# Reshaping an antibody interface with RcsC

The target is the bacterial sensor histidine kinase RcsC: MRLRVVVVDDDELIRSLTSSALESRGYEVIACSEPLFCPVYLDRKCPCPQNQLCCDVIITDINMPNMTGLEFIENQRKNGCKVPYMAIMSGSWTDAELEQAKSLGCHVFRKPLSIDVFDEWLDECEKSIDPNRKLSDFPYKNQQD

The starting antibody Fv, numbered sequentially along each chain: VH: EVQLVESGGGLVQPGGSLRLSCAASGFTNGNAGIHWVRQAPGKGLEWVGLIISVLGITIYDPKFQDRATISADNSKNTAYLQMNSLRAEDTAVYYCAREDFGGLAYWGQGTLVTVSS VL: DIQMTQSPSSLSASVGDRVTITCRASRDLGRPNNWYQQKPGKAPKVLIYYTGYLQEGVPSRFSGSGSGTDYTLTISSLQPEDFATYYCLQNDKAPATFGQGTKVEIK

Modelled complex:
Amino acid sequence: MRLRVVVVDDDELIRSLTSSALESRGYEVIACSEPLFCPVYLDRKCPCPQNQLCCDVIITDINMPNMTGLEFIENQRKNGCKVPYMAIMSGSWTDAELEQAKSLGCHVFRKPLSIDVFDEWLDECEKSIDPNRKLSDFPYKNQQD
Amino acid sequence: EVQLVESGGGLVQPGGSLRLSCAASGFTNGNAGIHWVRQAPGKGLEWVGLIISVLGITIYDPKFQDRATISADNSKNTAYLQMNSLRAEDTAVYYCAREDFGGLAYWGQGTLVTVSS
Amino acid sequence: DIQMTQSPSSLSASVGDRVTITCRASRDLGRPNNWYQQKPGKAPKVLIYYTGYLQEGVPSRFSGSGSGTDYTLTISSLQPEDFATYYCLQNDKAPATFGQGTKVEIK
């Protein structure tokens, strides 16, 4: 099953490696260095029609300039983002960060990322995502207000 | 319909200051990034910075950070660029622009700032 | 800061020609490269976003490609209205940076 995955990480090497792993699964990857410049960033209420998604999965690093991964996910949820799976990666997790990620419904990864753990989670995403779901041509494109 | 209109350009002496406005209609500024881009006569485009006012975030190209201030008034749907200590090389058309999920799709007409003795 | 270097700085072409403009980033971008067209006295107009996606209303003779550091704008058959200056932009990491521009002139 071909998923569309957004990857947000300001570390060029990690972003490239994560993207390559996803592409090797046949996925469409949209890679960004910062949430605020990412095409999926919601600067308004989510414009997606009820039966159309911008992407299937968002995977973000936690520590980035201008906006953390937790703040990014919170913004997306607040604005009605319909993306079914969201995950956050960190080299270390405080208890407060883990609790916040849980309350946002996020999966958590510890860096360095185990490929087996990563693949197992993606397999779960594939099983749960409706194979007949509709994706826009690009996140939010062809949406009308 | 979405529209951006710059104003406040004009002739300014070196060392002076100027405040440019970017009035938006057809959308709210508060959640959206408003970018400032300038173009000196006969030259290329140069990014100055952006504001996302509801988040309290401003981001500048470092070359302007000491003398530029980007701000907004959400009640007027207007963003501002204040430039101080103006020099001849600051002579340019100044545009404001907004993304539409992937590109700077909305641009104003530009306002000319001339810095001349 | 990420530098974007466009090539060529100018070119002369005839109606019907295939035109290729390149942009090189000083570091890998992933894919968030955009292309803009500007005519004299006008604001820039977005043609291509995220490397290869065509903005609505832009003719299909325009296309973009690239990855890593190397990005290309192609006009498959140049039309009279395509004589303009073209800019690439990286809008991935602050500060956003434009290439220096490529002027496409009638031969």

Nothing here is measured: all structures and outcomes are computed predictions.

## The VL loops CDR-L1 and CDR-L3

Round 1 tries VL G30L. With this substitution in place, the binder is predicted to bind far worse than the starting design. The CDR-L1 glycine has no stable contact with the target, and the leucine variant cannot be placed on the target with confidence, so contacts cannot explain the result. The starting design remains the baseline.

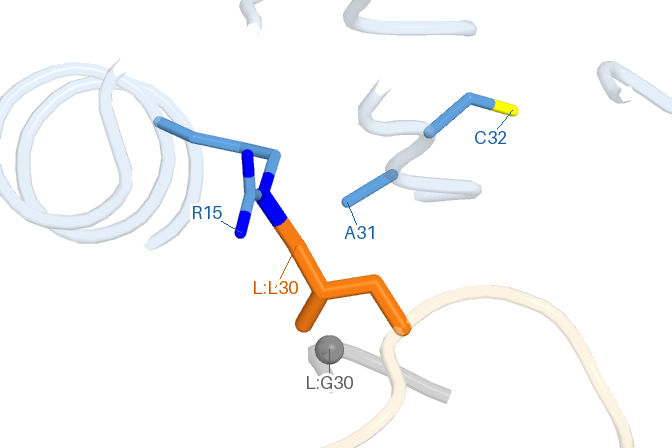
VL G30L is shown with target R15, A31 and C32, with the old side chain in gray, the new one in orange and target residues in blue. Throughout, dashed lines are the polar contacts of just the one model drawn; the description keeps to bonds found in a majority of the models.

In round 2, the call for VL A96L is that predicted binding is up. The CDR-L3 alanine makes no lasting contact, whereas leucine reaches the ring of target F37. Covering more of this hydrophobic side chain probably outweighs the losses elsewhere: a backbone hydrogen bond from VL D28 to target E12, and the packing of VL D92 against target S33. VL A96L joins the baseline.

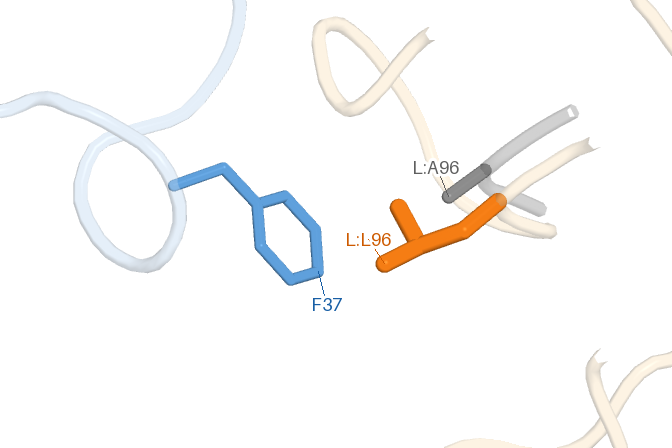
VL A96L is shown with target F37.

## The VH loops near target D43 and R44

Round 3 brings VH N31D/F101R, which is predicted to weaken affinity greatly. VH N31 rests against target D43, but aspartate only grazes it, perhaps because the acids repel. VH F101 lies against target L42, R44, P47 and Y140, while arginine merely brushes target P39 and Y140.

The binder also shifts: VH D100 loses its backbone hydrogen bond to target K141, and VL Y49 leaves target F138 and K141. Each substitution puts a charge where its old partners include a like charge, so either could be responsible. Neither is kept.

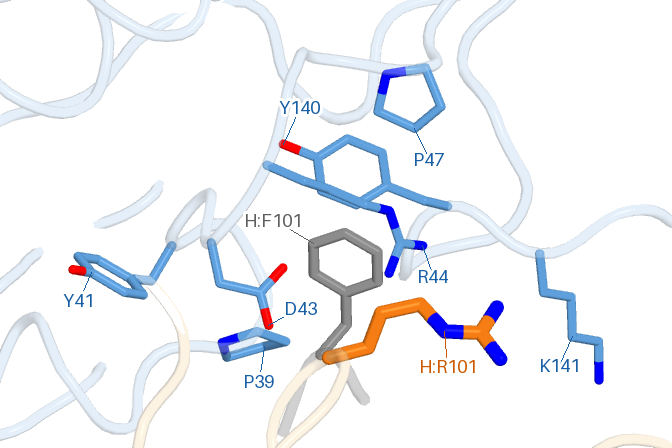
VH F101R is shown with target residues including P39, D43, R44, P47 and Y140.

## The VL contacts with target A31 and F138

Round 4 returns to VL G30L, now alongside VL L96. With it in place, the binder is expected to bind worse than the baseline. The glycine only skims target R15, while leucine settles against target R15, A31, C32 and S33.

However, VL Y50 loses its contact with target I30 and its hydrogen bond to the target A31 backbone, and VL Y49 leaves target F138. The added bulk may displace useful neighbors, a cost that the new contacts here and in VH apparently do not repay. The glycine stays.

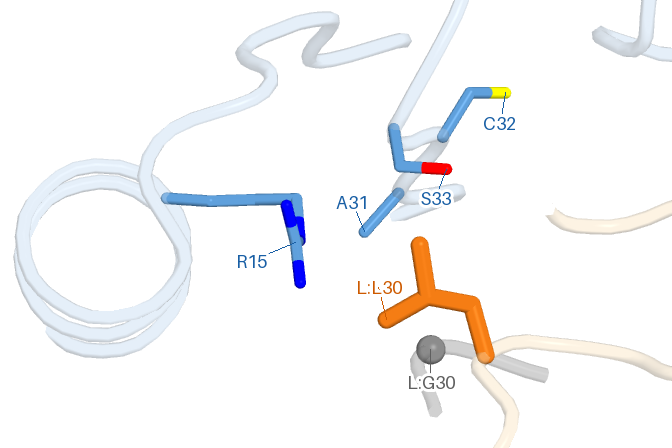
VL G30L is shown with target R15, A31, C32 and S33.

For VL Y50L/Y53H in round 5, computed binding is down. In CDR-L2, VL Y50 touches target I30 and F138 and hydrogen bonds to the target A31 backbone. Leucine, shorter and lacking a hydroxyl, instead meets target P39, F138 and P139. At VL position 53, histidine trades packing against target F138 for a hydrogen bond to its backbone. VH F101 also loses target L42 and P47. The effects of the paired substitutions cannot be separated, and the baseline keeps both tyrosines.

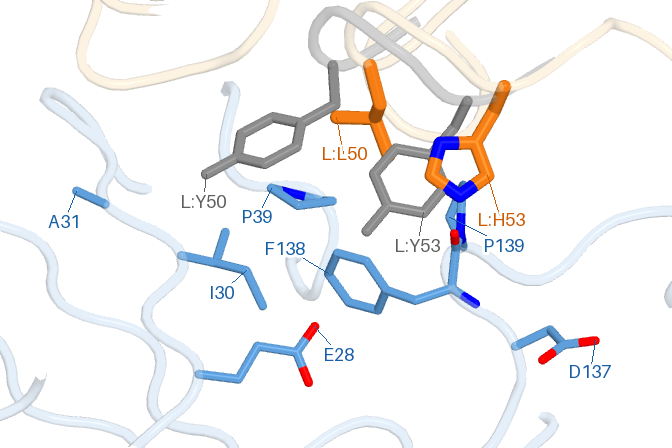
VL Y50L/Y53H is shown with target residues including I30, A31, P39, F138 and P139.

## CDR-H3 and the surrounding loops

Round 6 tests VH D100Y, which sharply weakens predicted affinity. The aspartate forms a salt bridge with target R44 and a backbone hydrogen bond to target K141. Tyrosine still leans on target R44 but makes neither bond, and VL Q55 loses its own hydrogen bond to target K141. An aromatic ring can lie along an arginine, yet this site seems to prefer an opposite charge. The baseline is unchanged.

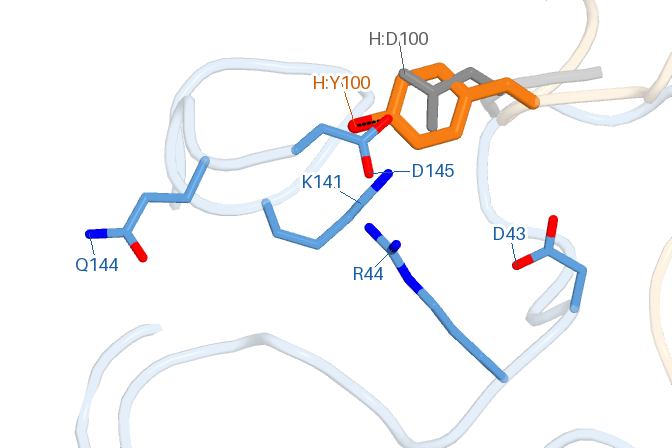
VH D100Y is shown with target D43, R44, K141, Q144 and D145.

With VH L55V/E99D in place in round 7, the binder is modelled as binding worse. VH L55 lightly touches target Y41 and M67, and valine has no consistent partner. VH E99 has faint contacts with target L36, F37, D43 and R44, of which aspartate retains those with L36 and D43. Elsewhere, the salt bridge from VH R98 to target D43 and the hydrogen bond from VL Q55 to target K141 disappear. Shortening even lightly engaged side chains may unsettle their neighbors, though which one matters is unclear. Both substitutions are dropped.

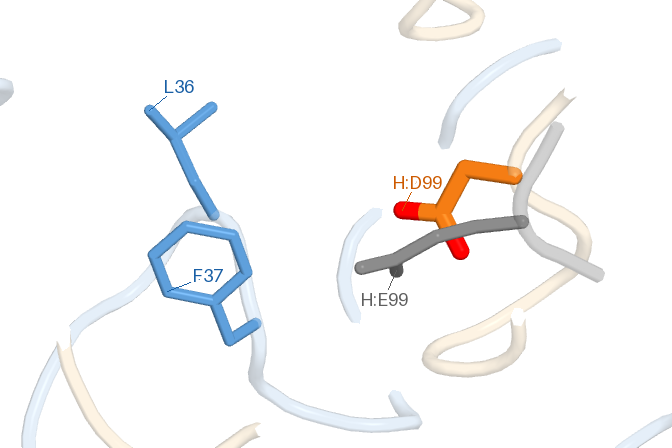
VH E99D is shown with target L36 and F37.

Round 8 combines VH E99F/VL P32Y, and the call is that predicted binding is up. Phenylalanine replaces the glutamate's glancing contacts with packing against target F37, a natural partner for a nonpolar ring. VL P32 has no regular partner, whereas tyrosine lies against target C32 and P39 and hydrogen bonds to the target A31 backbone.

There are costs: VH D100 moves near the like charge of target D43 and loses its backbone bond to target K141, while VH F101 exchanges target L42 and R44 for K141. Either new ring could drive the net gain, and both enter the baseline.

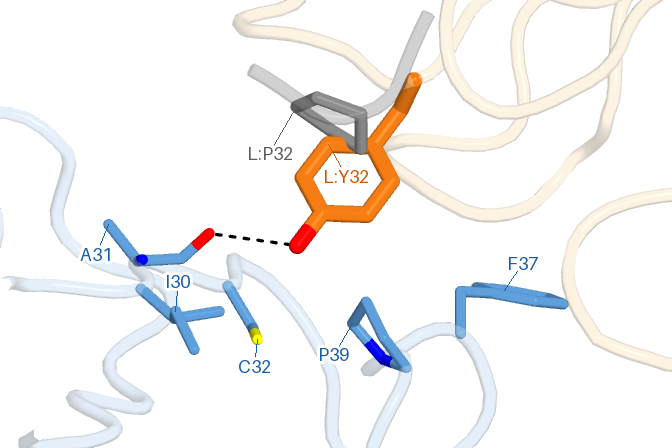
VL P32Y is shown with target I30, A31, C32, F37 and P39.

## The contacts with target M67 and S33

In round 9, VH I57V/VL K93L is predicted to weaken affinity. VH I57 sits against target M67, while the smaller valine only brushes target L36, N66 and M67. VL K93 hydrogen bonds to the target D10 backbone and contacts target S33. Leucine has no side-chain donor and just skims target S33 and E34. Both sites loosen, so neither can be singled out, and the baseline stands.

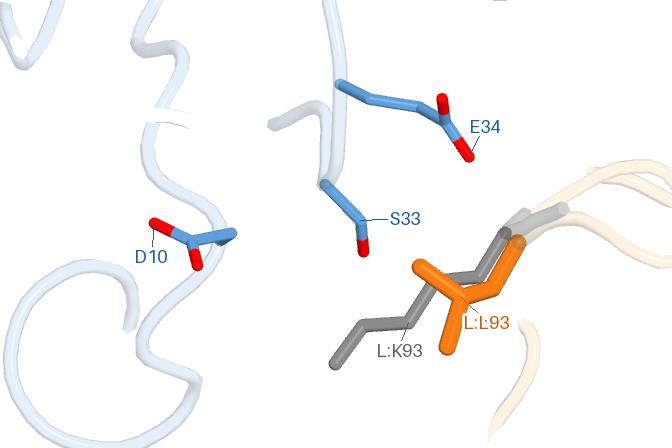
VL K93L is shown with target D10, S33 and E34.

Round 10 tries VH I57Q alone, and with it the binder is expected to bind worse. Glutamine gives up the packing against target M67 for a hydrogen bond to target E71, and VL Y53 loses its bond to the target F138 backbone. A new hydrogen bond must compete with water and may be worth less than the nonpolar contact it replaces. A useful contact with target M67 would also fit the valine result. The isoleucine is retained.

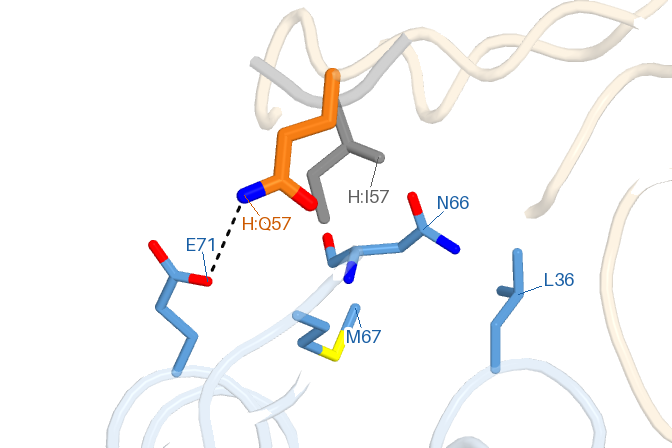
VH I57Q is shown with target L36, N66, M67 and E71.

## CDR-H1 and CDR-H3 along target P39 to R44

The call for VH N31Q/G102L in round 11 is that modelled binding is up. Glutamine keeps the asparagine's contact with target D43 and, being longer, also reaches the target R44 backbone with a hydrogen bond. VH G102 has no persistent contact, while leucine covers target P39. VH F101 loses target Y140. Both substitutions add an interaction without adding charge, and they are carried forward together, their separate contributions unknown.

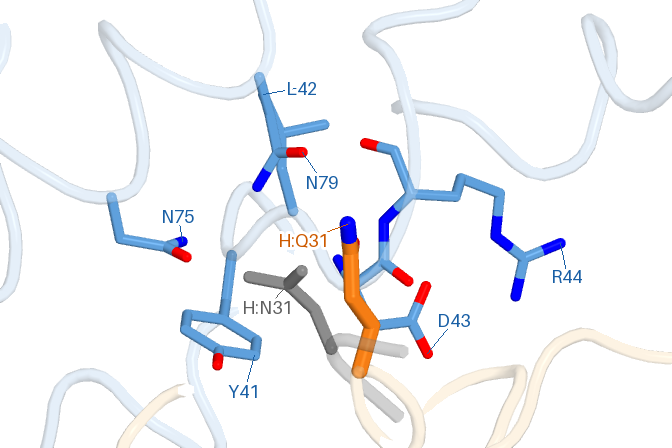
VH N31Q is shown with target residues including Y41, L42, D43 and R44.

Round 12 introduces VH Q31D/F101G, which weakens computed affinity. Aspartate loses the glutamine's bond to the target R44 backbone and scarcely meets target D43. The VH F101 ring, now against target K141 and Q144, gives way to a glycine with only slight contacts to target F37, C38 and P39. The salt bridge from VH D100 to target R44 also breaks. As in round 3, these positions change together, so charge repulsion and loss of the ring both remain possible causes. The baseline stays as it is.

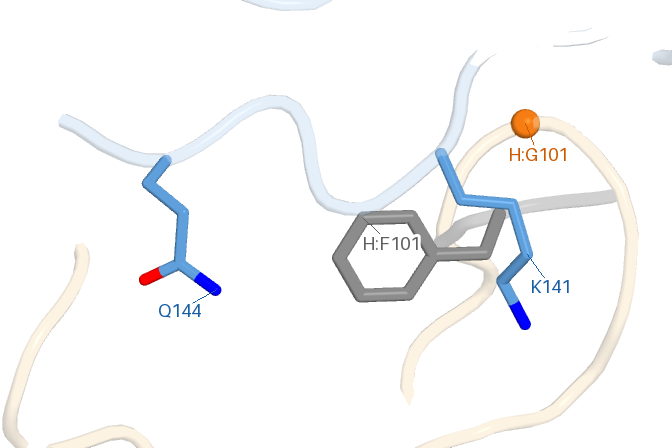
VH F101G is shown with target K141 and Q144.

## The surface around target F37 and P39

With VH L50E/VL Y32N in place in round 13, the binder is predicted to bind worse. Glutamate contacts target F37 as the leucine does, but sets a charge beside a nonpolar ring. Asparagine preserves the tyrosine's hydrogen bond to the target A31 backbone while losing its packing against target A31, C32 and P39. VH L102 also leaves target P39. Either the charge or the lost packing could account for the drop, and neither substitution is adopted.

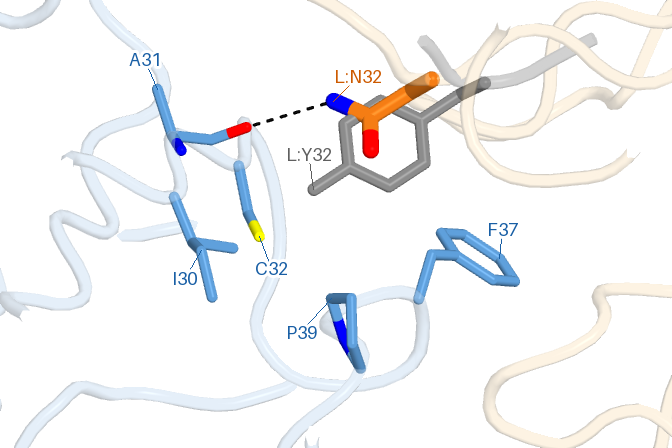
VL Y32N is shown with target I30, A31, C32, F37 and P39.

For VL Y50E in round 14, predicted binding is down. In this baseline the tyrosine spans target P39 and F138, whereas glutamate rests only on target P139. New contacts from VH F101 and VL Y49 do not make up the difference. Proline and phenylalanine both pair well with aromatic rings, which suggests a preference for a ring here and agrees with the paired leucine substitution in round 5. The tyrosine stays.

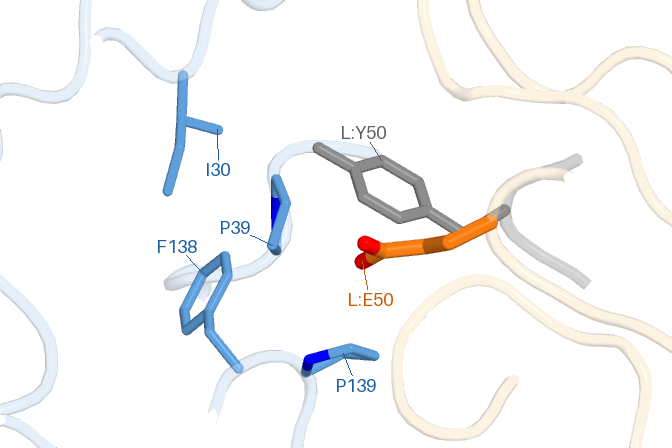
VL Y50E is shown with target I30, P39, F138 and P139.

Round 15 tests VL Y32V, which greatly weakens predicted affinity. The tyrosine's hydrogen bond to the target A31 backbone and its packing against target A31, C32 and P39 shrink to a passing touch on A31. VH L102 again loses target P39, as it does in the asparagine variant. The ring therefore seems both to grip the target and to support a contact made by VH. The baseline keeps it.

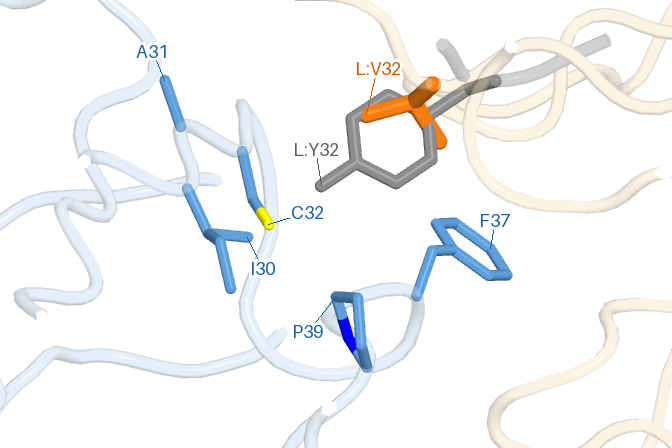
VL Y32V is shown with target I30, A31, C32, F37 and P39.

## The whole interface

The best design carries VH N31Q/E99F/G102L and VL P32Y/A96L. It is predicted to bind far better than the start, and its interface is modelled with confidence.

Its sequence: VH: EVQLVESGGGLVQPGGSLRLSCAASGFTNGQAGIHWVRQAPGKGLEWVGLIISVLGITIYDPKFQDRATISADNSKNTAYLQMNSLRAEDTAVYYCARFDFLGLAYWGQGTLVTVSS VL: DIQMTQSPSSLSASVGDRVTITCRASRDLGRYNNWYQQKPGKAPKVLIYYTGYLQEGVPSRFSGSGSGTDYTLTISSLQPEDFATYYCLQNDKAPLTFGQGTKVEIK

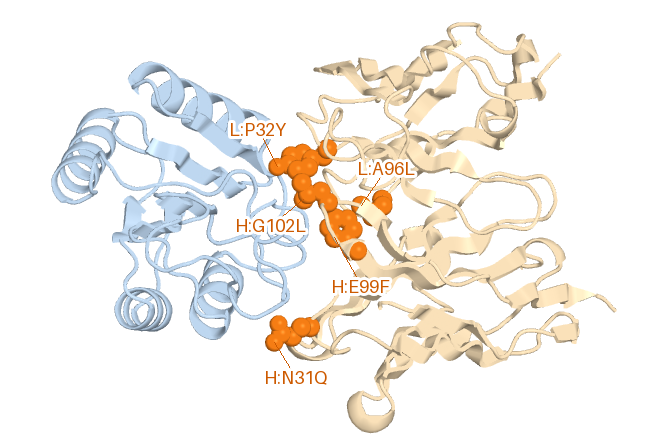
The final complex is shown with the target in pale blue, the binder in pale orange and the side chains that differ from the start as orange spheres.

The predictions favor hydrophobic and aromatic side chains over target F37 and P39. VH L50, VH F99 and VL L96 gather around the former, while VL Y32, VL Y50 and VH L102 cover the latter. Single substitutions support leucine at VL 96 and tyrosine at VL 32 and VL 50, with VL Y32 also bonding to the target A31 backbone. Isoleucine is preferred at VH 57, near target M67.

Around target D43 and R44, the predictions favor complementary charges, supplied by VH R98 and VH D100 respectively. They also lean toward a neutral hydrogen bond partner at VH 31 and a ring at VH 101, although that evidence, like the evidence for VH L50, F99 and L102, comes from paired substitutions.

The predictions argue against replacing VL G30 with a bulky leucine, shrinking the tyrosines at VL 32 and VL 50, or removing the acid at VH 100. They also disfavor new charges facing nonpolar rings or like charges, and added contacts that come at the expense of a well-placed neighbor.